Side-chain changes in a nanobody designed against an HTH cro/C1-type domain-containing protein

An asparagine in a loop just beyond a helix is the focal point of this site on the target, an HTH cro/C1-type domain-containing protein. The binder is a nanobody of 122 residues. All structures and binding effects described here are predicted by computation, and none is measured.

Target sequence: MRNKLIDKAIGMVGSQQKLAEICNVKQPSVWAWLHGKKKPSATSAKRIELATNGAIQANKLRPDLHEIFGEV

Starting nanobody: QVQLVETGGGLVQAGGSLRLSCAASGNLSSFNALGWYRQAPGKQRELVAAIGAGGATNYADSVQGRFTISRDNAKNAVYLQMNSLTPEDTAVYFCNARRLGAGGPSGIKQYWGQGTQVTVSS

Predicted structure:
Amino acid sequence: MRNKLIDKAIGMVGSQQKLAEICNVKQPSVWAWLHGKKKPSATSAKRIELATNGAIQANKLRPDLHEIFGEV
Amino acid sequence: QVQLVETGGGLVQAGGSLRLSCAASGNLSSFNALGWYRQAPGKQRELVAAIGAGGATNYADSVQGRFTISRDNAKNAVYLQMNSLTPEDTAVYFCNARRLGAGGPSGIKQYWGQGTQVTVSS
């Protein structure tokens, strides 16, 4: 299943490799997020939020981490 | 050091249009994201529109379809075209640029303009 939020973040930062660099992970990790195989870590979710000027929110990337990011 | 300067604000009647401009002293392509925020009296600053280095855009639900963010890298500027304005759009509009450095979220550098007033009369 394709993750629409990760897809938008990739479009905003330019490429999967660019998003990987921003999150300090390898590009296959971004691919796994995009295809719903894995979830970004709390740190990656926050960096995505910051790098997209808040357009892609950490609490929507990881709604299961509401104690960290708050409710949607 | 990056400086952002907004222009284009003013008084406009409801239903009208304005185009905001944000001139940057630094290279805009070096930022991860550029955006426009607004702050109405008594409210917190809110994101209105963002454009990423890769070109994709995002808009607040309240402005979707009425506002368009764009950038011109040759002129080192970001724009916000605002159409079909309502009194609820009245706010100070701020340009914002963000660059992430190494490390976690605390490594972000962000820059704000001084803001430009937009007033929409009924």

Numbering runs sequentially along each chain and follows no antibody scheme. Residues belong to the binder unless labelled as the target's.

In the starting design, that asparagine, target Asn53, is hydrogen bonded by framework Tyr37 and by Asn96 and Arg98 of CDR3, the third binding loop. Ala33 of CDR1 rests against it. In CDR2, Ala53 and Gly54 pair backbone to backbone with target Met12. Leu100 and Ile108 of CDR3 meet the target's helical residues Ile22 and Leu50, respectively.

Trial 1. Changing glycine 55 to aspartate in CDR2 makes the nanobody less likely to bind than the starting design, by the model. The glycine only grazes target Gly11 and Met12, and the variant cannot be placed reliably. The loop may need glycine's backbone freedom.

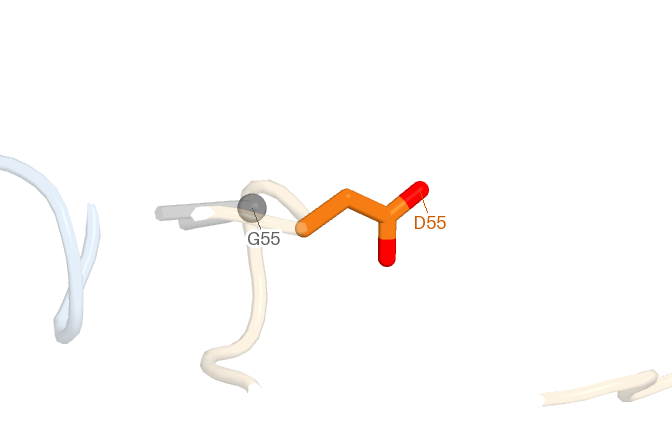
Glycine 55 to aspartate, with the old side chain gray and the new one orange; target residues, blue in close-ups, are too distant to appear here. Here and below, any dashes link polar atoms that lie close in one sampled model; only those that persist from model to model count as bonds in the text.

Trial 2. With glycine 104 changed to tyrosine in CDR3, the model finds binding about as likely as before. The glycine has no lasting contact, whereas the ring lies against target Glu21. The added contact brings no evident benefit, and the change is not kept.

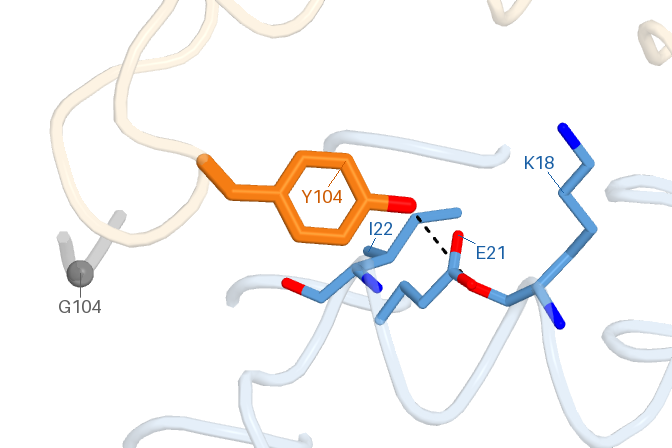
Glycine 104 to tyrosine near target Lys18, Glu21 and Ile22, with the old binder laid onto the new pose.

Trial 3. Glycine 35 to glutamate in CDR1, with asparagine 96 to glycine in CDR3, leaves the design less likely to bind, by the model. No dependable pose emerges. Removing the amide that bonds to target Asn53 could be responsible, as could adding a charge beside that residue.

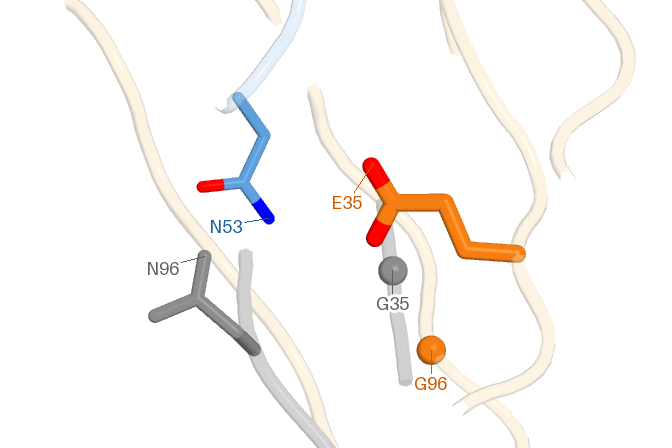
Glycine 35 to glutamate and asparagine 96 to glycine, beside target Asn53.

Trial 4. Leucine 100 to lysine in CDR3 lowers the modelled likelihood of binding. The leucine sits against target Ile22, while the variant's placement is uncertain. A charged side chain probably suits this hydrophobic partner poorly.

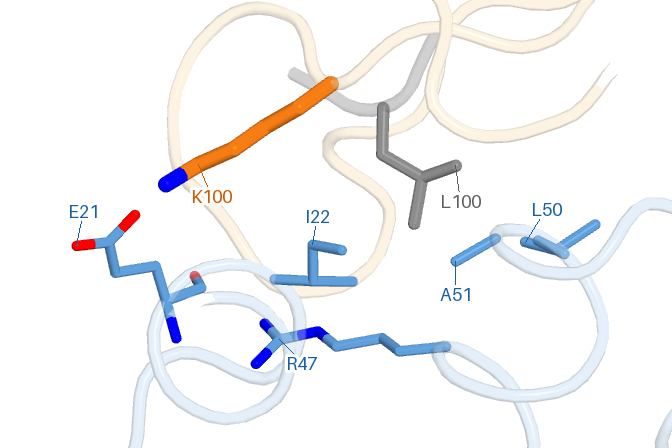
Leucine 100 to lysine, with target Glu21, Ile22, Arg47, Leu50 and Ala51.

Trial 5. Glycine 54 to histidine in CDR2 and arginine 98 to tyrosine in CDR3 together make binding less likely, by the model. The original residues hydrogen bond to target Met12 and Asn53, respectively. The variant has no trustworthy pose, and a disturbance at either anchor could account for the result.

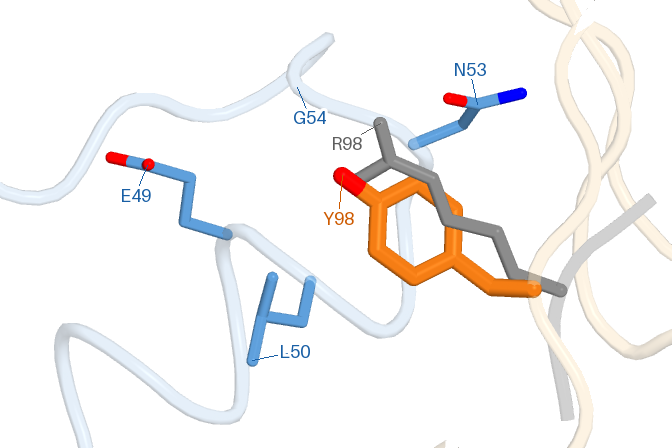
Arginine 98 to tyrosine, with target Glu49, Leu50, Asn53 and Gly54.

Trial 6. After changing glycine 54 to asparagine, the nanobody is predicted to be less likely to bind. Its contacts cannot be assigned with confidence, but a side chain here may distort the turn that pairs with the backbone of target Met12. The starting design remains the best design so far.

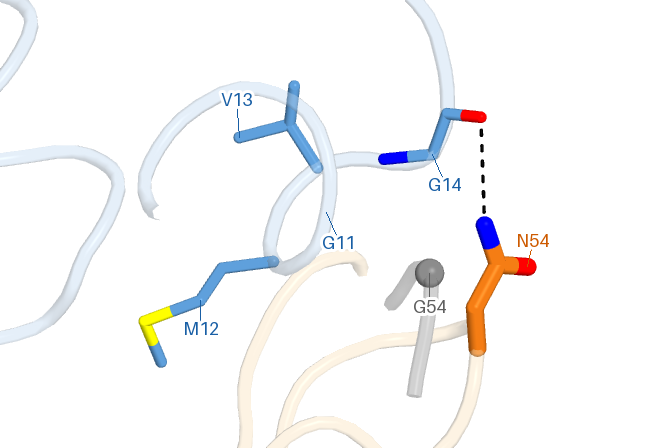
Glycine 54 to asparagine, beside target Gly11, Met12, Val13 and Gly14.

Trial 7. Leucine 34 to valine in CDR1, with serine 106 to leucine in CDR3, makes the design more likely to bind, by the model. Position 34 only brushes target Asn53 before and after. Ser106 has no steady partner, but Leu106 lies against target Lys46, Arg47 and Leu50, and Ile108 also reaches that arginine. Covering the nonpolar parts of these helical side chains plausibly explains the gain, although neither change is tested alone. Both are carried forward.

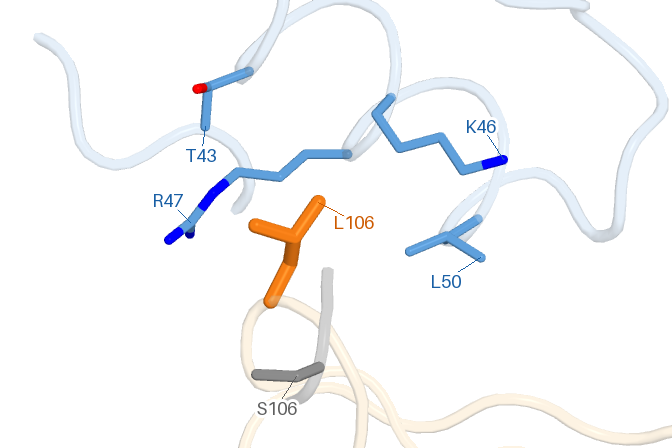
Serine 106 to leucine, with target Thr43, Lys46, Arg47 and Leu50.

Trial 8. Changing glycine 52 to isoleucine and alanine 53 to serine, both in CDR2, gives a variant far less likely to bind than the best design so far, by the model. Gly52 skims target Met12 and Ala53 bonds to its backbone, whereas the variant finds no reliable position. A branched side chain at 52 may crowd this close approach.

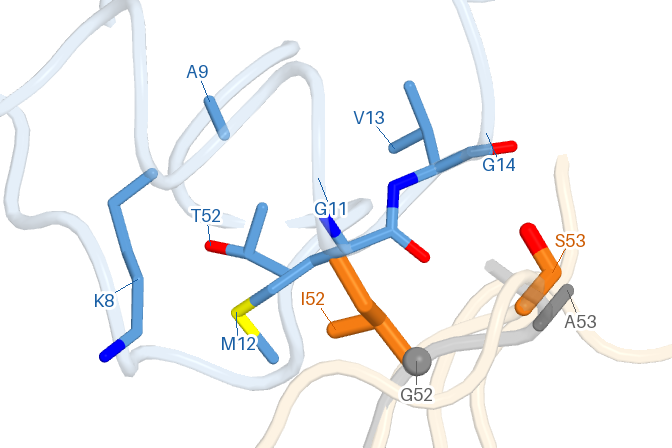
Glycine 52 to isoleucine and alanine 53 to serine, laid onto the earlier design's pose near target Lys8, Gly11, Met12 and Thr52.

Trial 9. Glycine 54 to asparagine, now with alanine 97 to isoleucine in CDR3, reduces the predicted chance of binding. Asn54 bonds to the backbone of target Gly14 but gives up glycine's bond to target Met12. Position 97 stays at the fringe of target Asn53. Together with trial 6, this suggests that the exchange at 54 is a poor one.

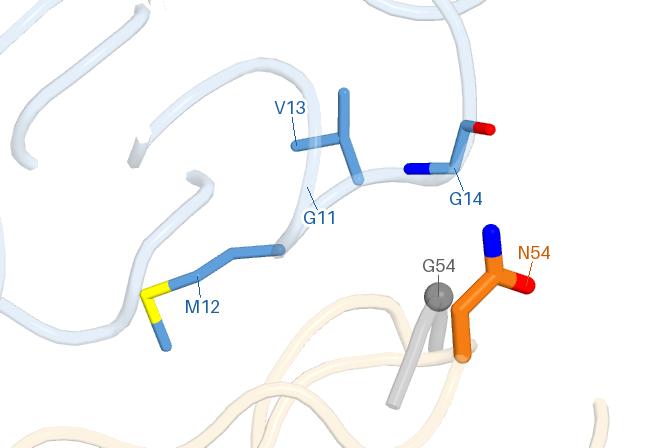
Glycine 54 to asparagine, with target residues Gly11 through Gly14.

Trial 10. With glycine 35 changed to lysine and isoleucine 108 to valine, the model rates binding far less likely. Ile108 spans target Arg47, Leu50 and Ala51, and the variant has no settled pose. Valine may cover that patch less well, while lysine, like the glutamate of trial 3, may not fit beside target Asn53.

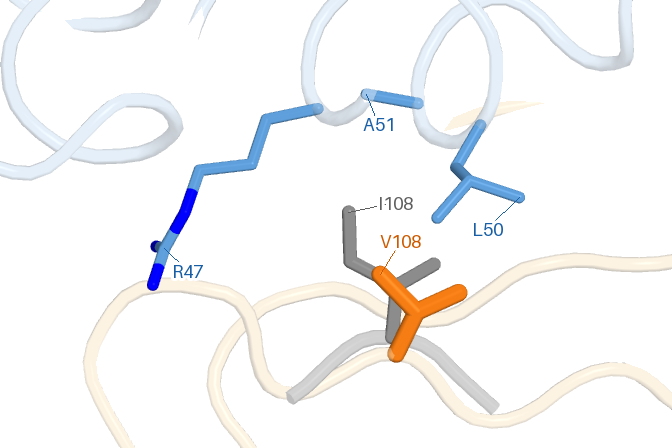
Isoleucine 108 to valine, laid onto the earlier design's pose by target Arg47, Leu50 and Ala51.

Trial 11. Isoleucine 51 to leucine and asparagine 58 to lysine, both in CDR2, leave the nanobody less likely to bind, by the model. Position 51 still grazes target Met12 and position 58 still meets target Ala55, but Ala33 and Asn96 each lose an interaction with target Asn53. Repulsion between the new lysine and target Lys8 may contribute.

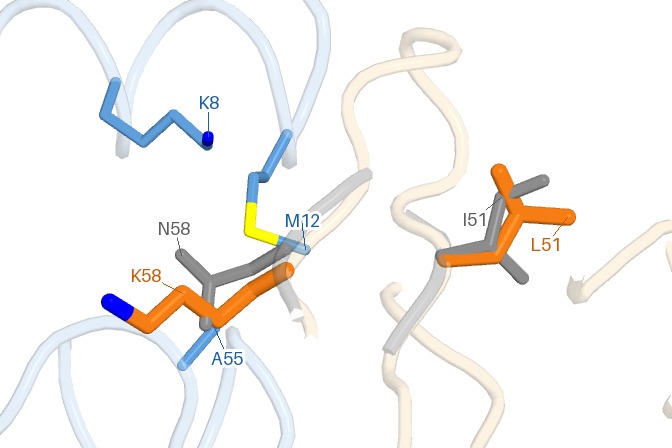
Asparagine 58 to lysine and isoleucine 51 to leucine, with target Lys8, Met12 and Ala55.

Trial 12. Changing alanine 33 to serine in CDR1 makes the design far more likely to bind, by the model. Alanine rests on target Thr52 and Asn53 and can hydrogen bond only through its backbone. Serine keeps contact with both and adds bonds to the backbone of target Ala51 and Asn53. Its small hydroxyl appears well suited to the backbone groups left exposed where the helix ends. Elsewhere, Asn32 settles against target Ile22, and Tyr37 against target Asn53. The change is kept.

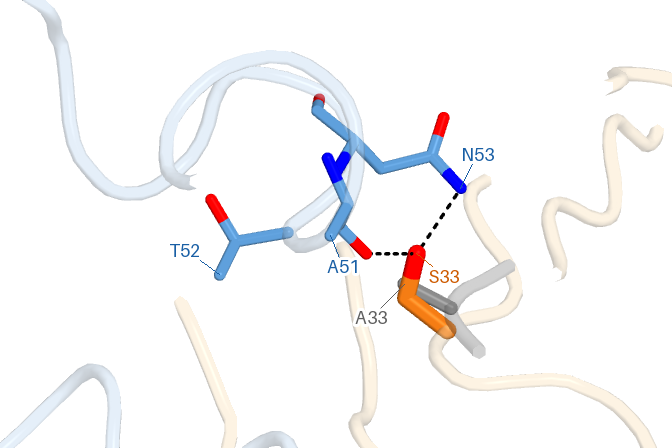
Alanine 33 to serine, with target Ala51, Thr52 and Asn53.

Trial 13. Alanine 50 to leucine in CDR2, combined with asparagine 96 to glutamine, makes predicted binding far less likely. Leucine presses on target Met12 and Asn53, which alanine only skims, and glutamine lacks the bond from Asn96 to target Asn53. Ser33 also loses its hold on target Ala51 and Thr52, suggesting that the added bulk displaces the helix end.

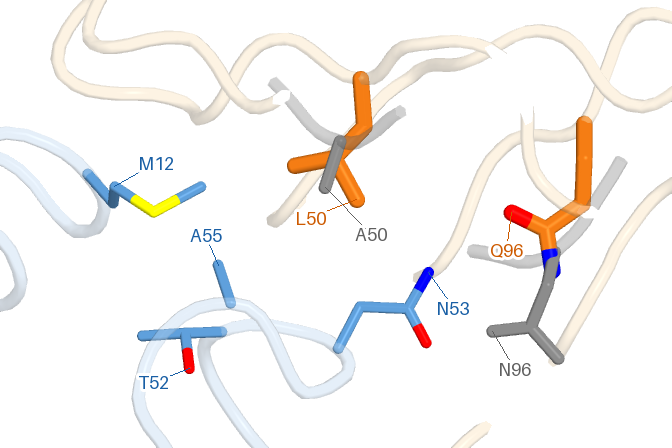
Alanine 50 to leucine and asparagine 96 to glutamine, with target Met12, Thr52, Asn53 and Ala55.

Trial 14. Asparagine 58 to aspartate, with alanine 97 to glycine, yields a nanobody that is more likely to bind, by the model. The hydrogen bond from position 58 to target Lys8 becomes a salt bridge, and contact with target Ala55 persists. Gly97 hardly meets the target, although neighbouring Arg98 gains contact with target Ala51. Charge pairing would fit both this result and trial 11, but the glycine may also contribute. Both changes join the best design so far.

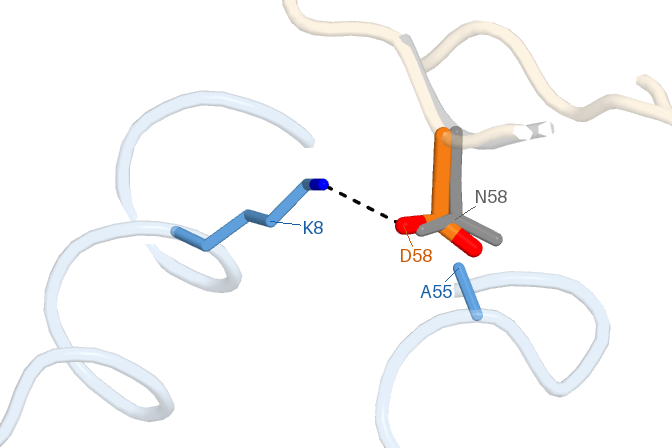
Asparagine 58 to aspartate, with target Lys8 and Ala55.

Trial 15. With glycine 52 changed to threonine, the design is far less likely to bind, by the model. Where glycine scarcely reaches target Met12, threonine lies against it and bonds to its backbone. However, Ala53 and Gly54 lose their own backbone bonds to that residue. The new side chain seems to wedge CDR2 away, costing more than it supplies.

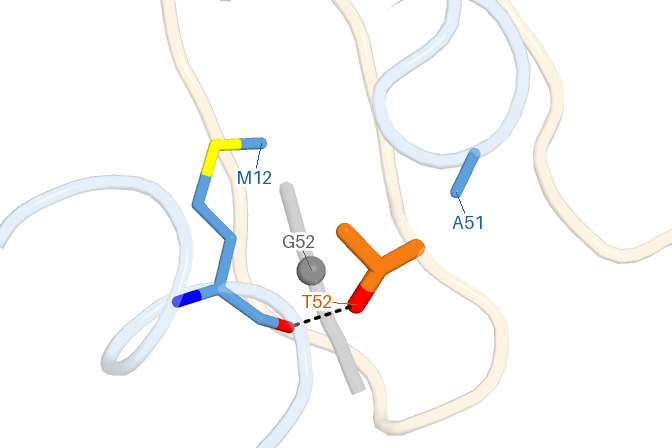
Glycine 52 to threonine, with target Met12 and Ala51.

Trial 16. Arginine 98 to isoleucine and isoleucine 108 to tyrosine make binding less likely in the model. Ile98 touches target Leu50 but cannot reproduce arginine's hydrogen bond to its backbone. Tyr108 retains target Leu50 while losing target Arg47 and Ala51, and Leu100 leaves target Ile22. Either change could loosen the fit of CDR3.

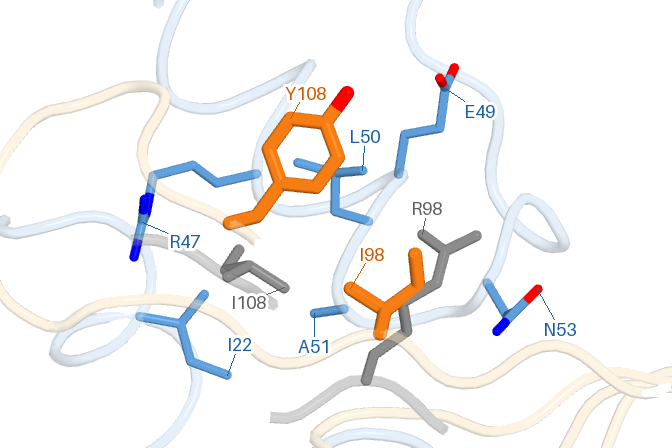
Arginine 98 to isoleucine and isoleucine 108 to tyrosine, near target Ile22, Arg47, Leu50, Ala51 and Asn53.

Trial 17. Glycine 52 to threonine, paired with leucine 100 to isoleucine, leaves the nanobody far less likely to bind, by the model. Ile100 preserves the contact with target Ile22. Thr52 again engages target Met12 while the backbone bonds of Ala53 and Gly54 disappear, and trial 15 indicates that threonine alone is enough to explain the loss.

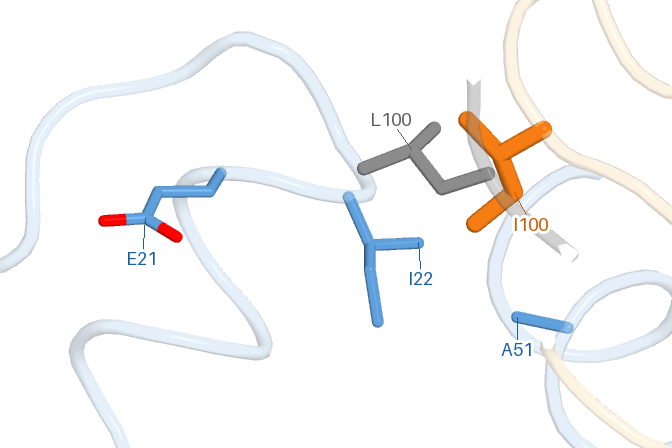
Leucine 100 to isoleucine, with target Glu21, Ile22 and Ala51.

Trial 18. After changing glycine 54 to alanine and arginine 98 to isoleucine, binding is computed to be far less likely. Ala54 keeps the backbone bond to target Met12, but Ile98 again lacks the bond to target Leu50. Tyr37, Ala56 and Leu106 lose packing against target Asn53, Gly11 and Leu50, respectively. These scattered losses cannot be assigned to either change alone.

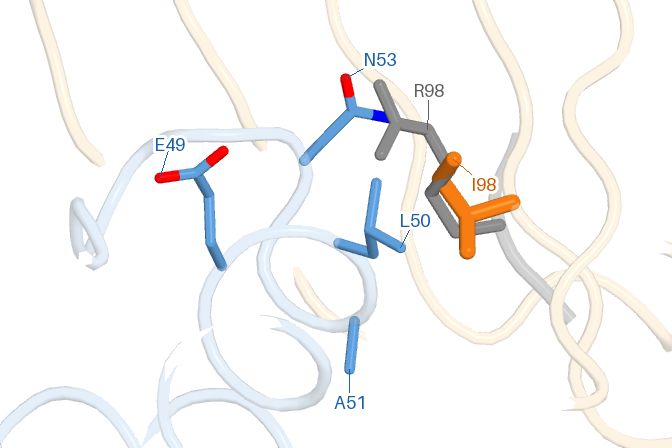
Arginine 98 to isoleucine, with target Glu49, Leu50, Ala51 and Asn53.

Trial 19. Leucine 100 to isoleucine, with isoleucine 108 to tyrosine, gives a design less likely to bind, by the model. Ile100 keeps target Ile22 and adds target Leu50 and Ala51. Tyr108 gives up target Arg47 and Ala51, and Leu106 also loses that arginine. As in trial 16, the ring may fit this patch less well than isoleucine, although its effect is not isolated.

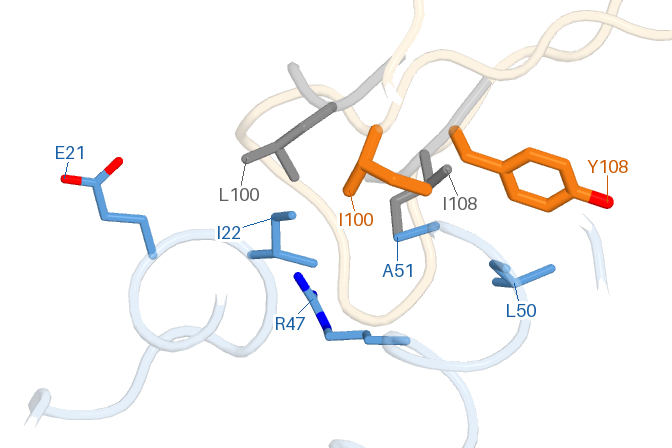
Leucine 100 to isoleucine and isoleucine 108 to tyrosine, with target Glu21, Ile22, Arg47, Leu50 and Ala51.

The best design overall comes from trial 14 and carries alanine 33 to serine, leucine 34 to valine, asparagine 58 to aspartate, alanine 97 to glycine and serine 106 to leucine. By the model, it is far more likely to bind than the starting design, and its interface is predicted with confidence.

Final nanobody: QVQLVETGGGLVQAGGSLRLSCAASGNLSSFNSVGWYRQAPGKQRELVAAIGAGGATDYADSVQGRFTISRDNAKNAVYLQMNSLTPEDTAVYFCNGRRLGAGGPLGIKQYWGQGTQVTVSS

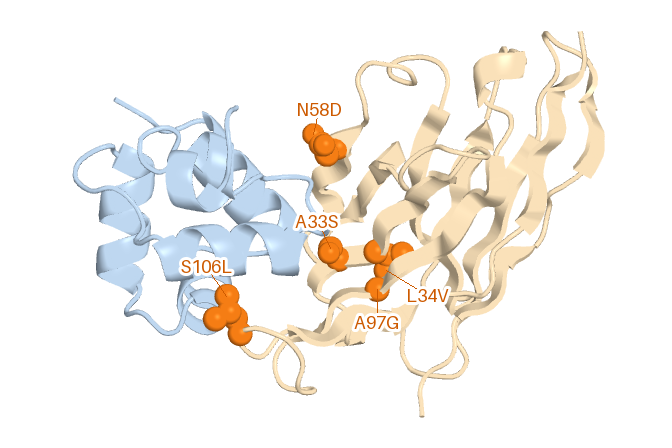
The final complex, with the target pale blue, the binder pale orange and the side chains that differ from the start as orange spheres.

The predictions favor a binder that surrounds target Asn53 and the adjoining helix end with hydrogen bonds, supplied by Ser33, Tyr37, Asn96 and Arg98. The small hydroxyl at 33 is the only improvement shown by a single change. They also favor a compact CDR2, with glycine at 52, 54 and 55, that lets the loop's backbone pair with target Gly11 and Met12. Paired changes suggest aspartate at 58 opposite target Lys8. Aliphatic side chains appear to suit the helical surface, with Leu100 on target Ile22, and Leu106 and Ile108 around target Arg47 and Leu50.

The predictions disfavor added side chains at those CDR2 glycines, especially 52, and lysine at 100. With less certainty, because the changes come in pairs, they also disfavor charged residues at 35, extra bulk at 50 and 96, lysine at 58, and the replacements tried for Arg98 and Ile108. On this target, a new contact is not expected to help if it costs the existing hydrogen bonds to the target's backbone.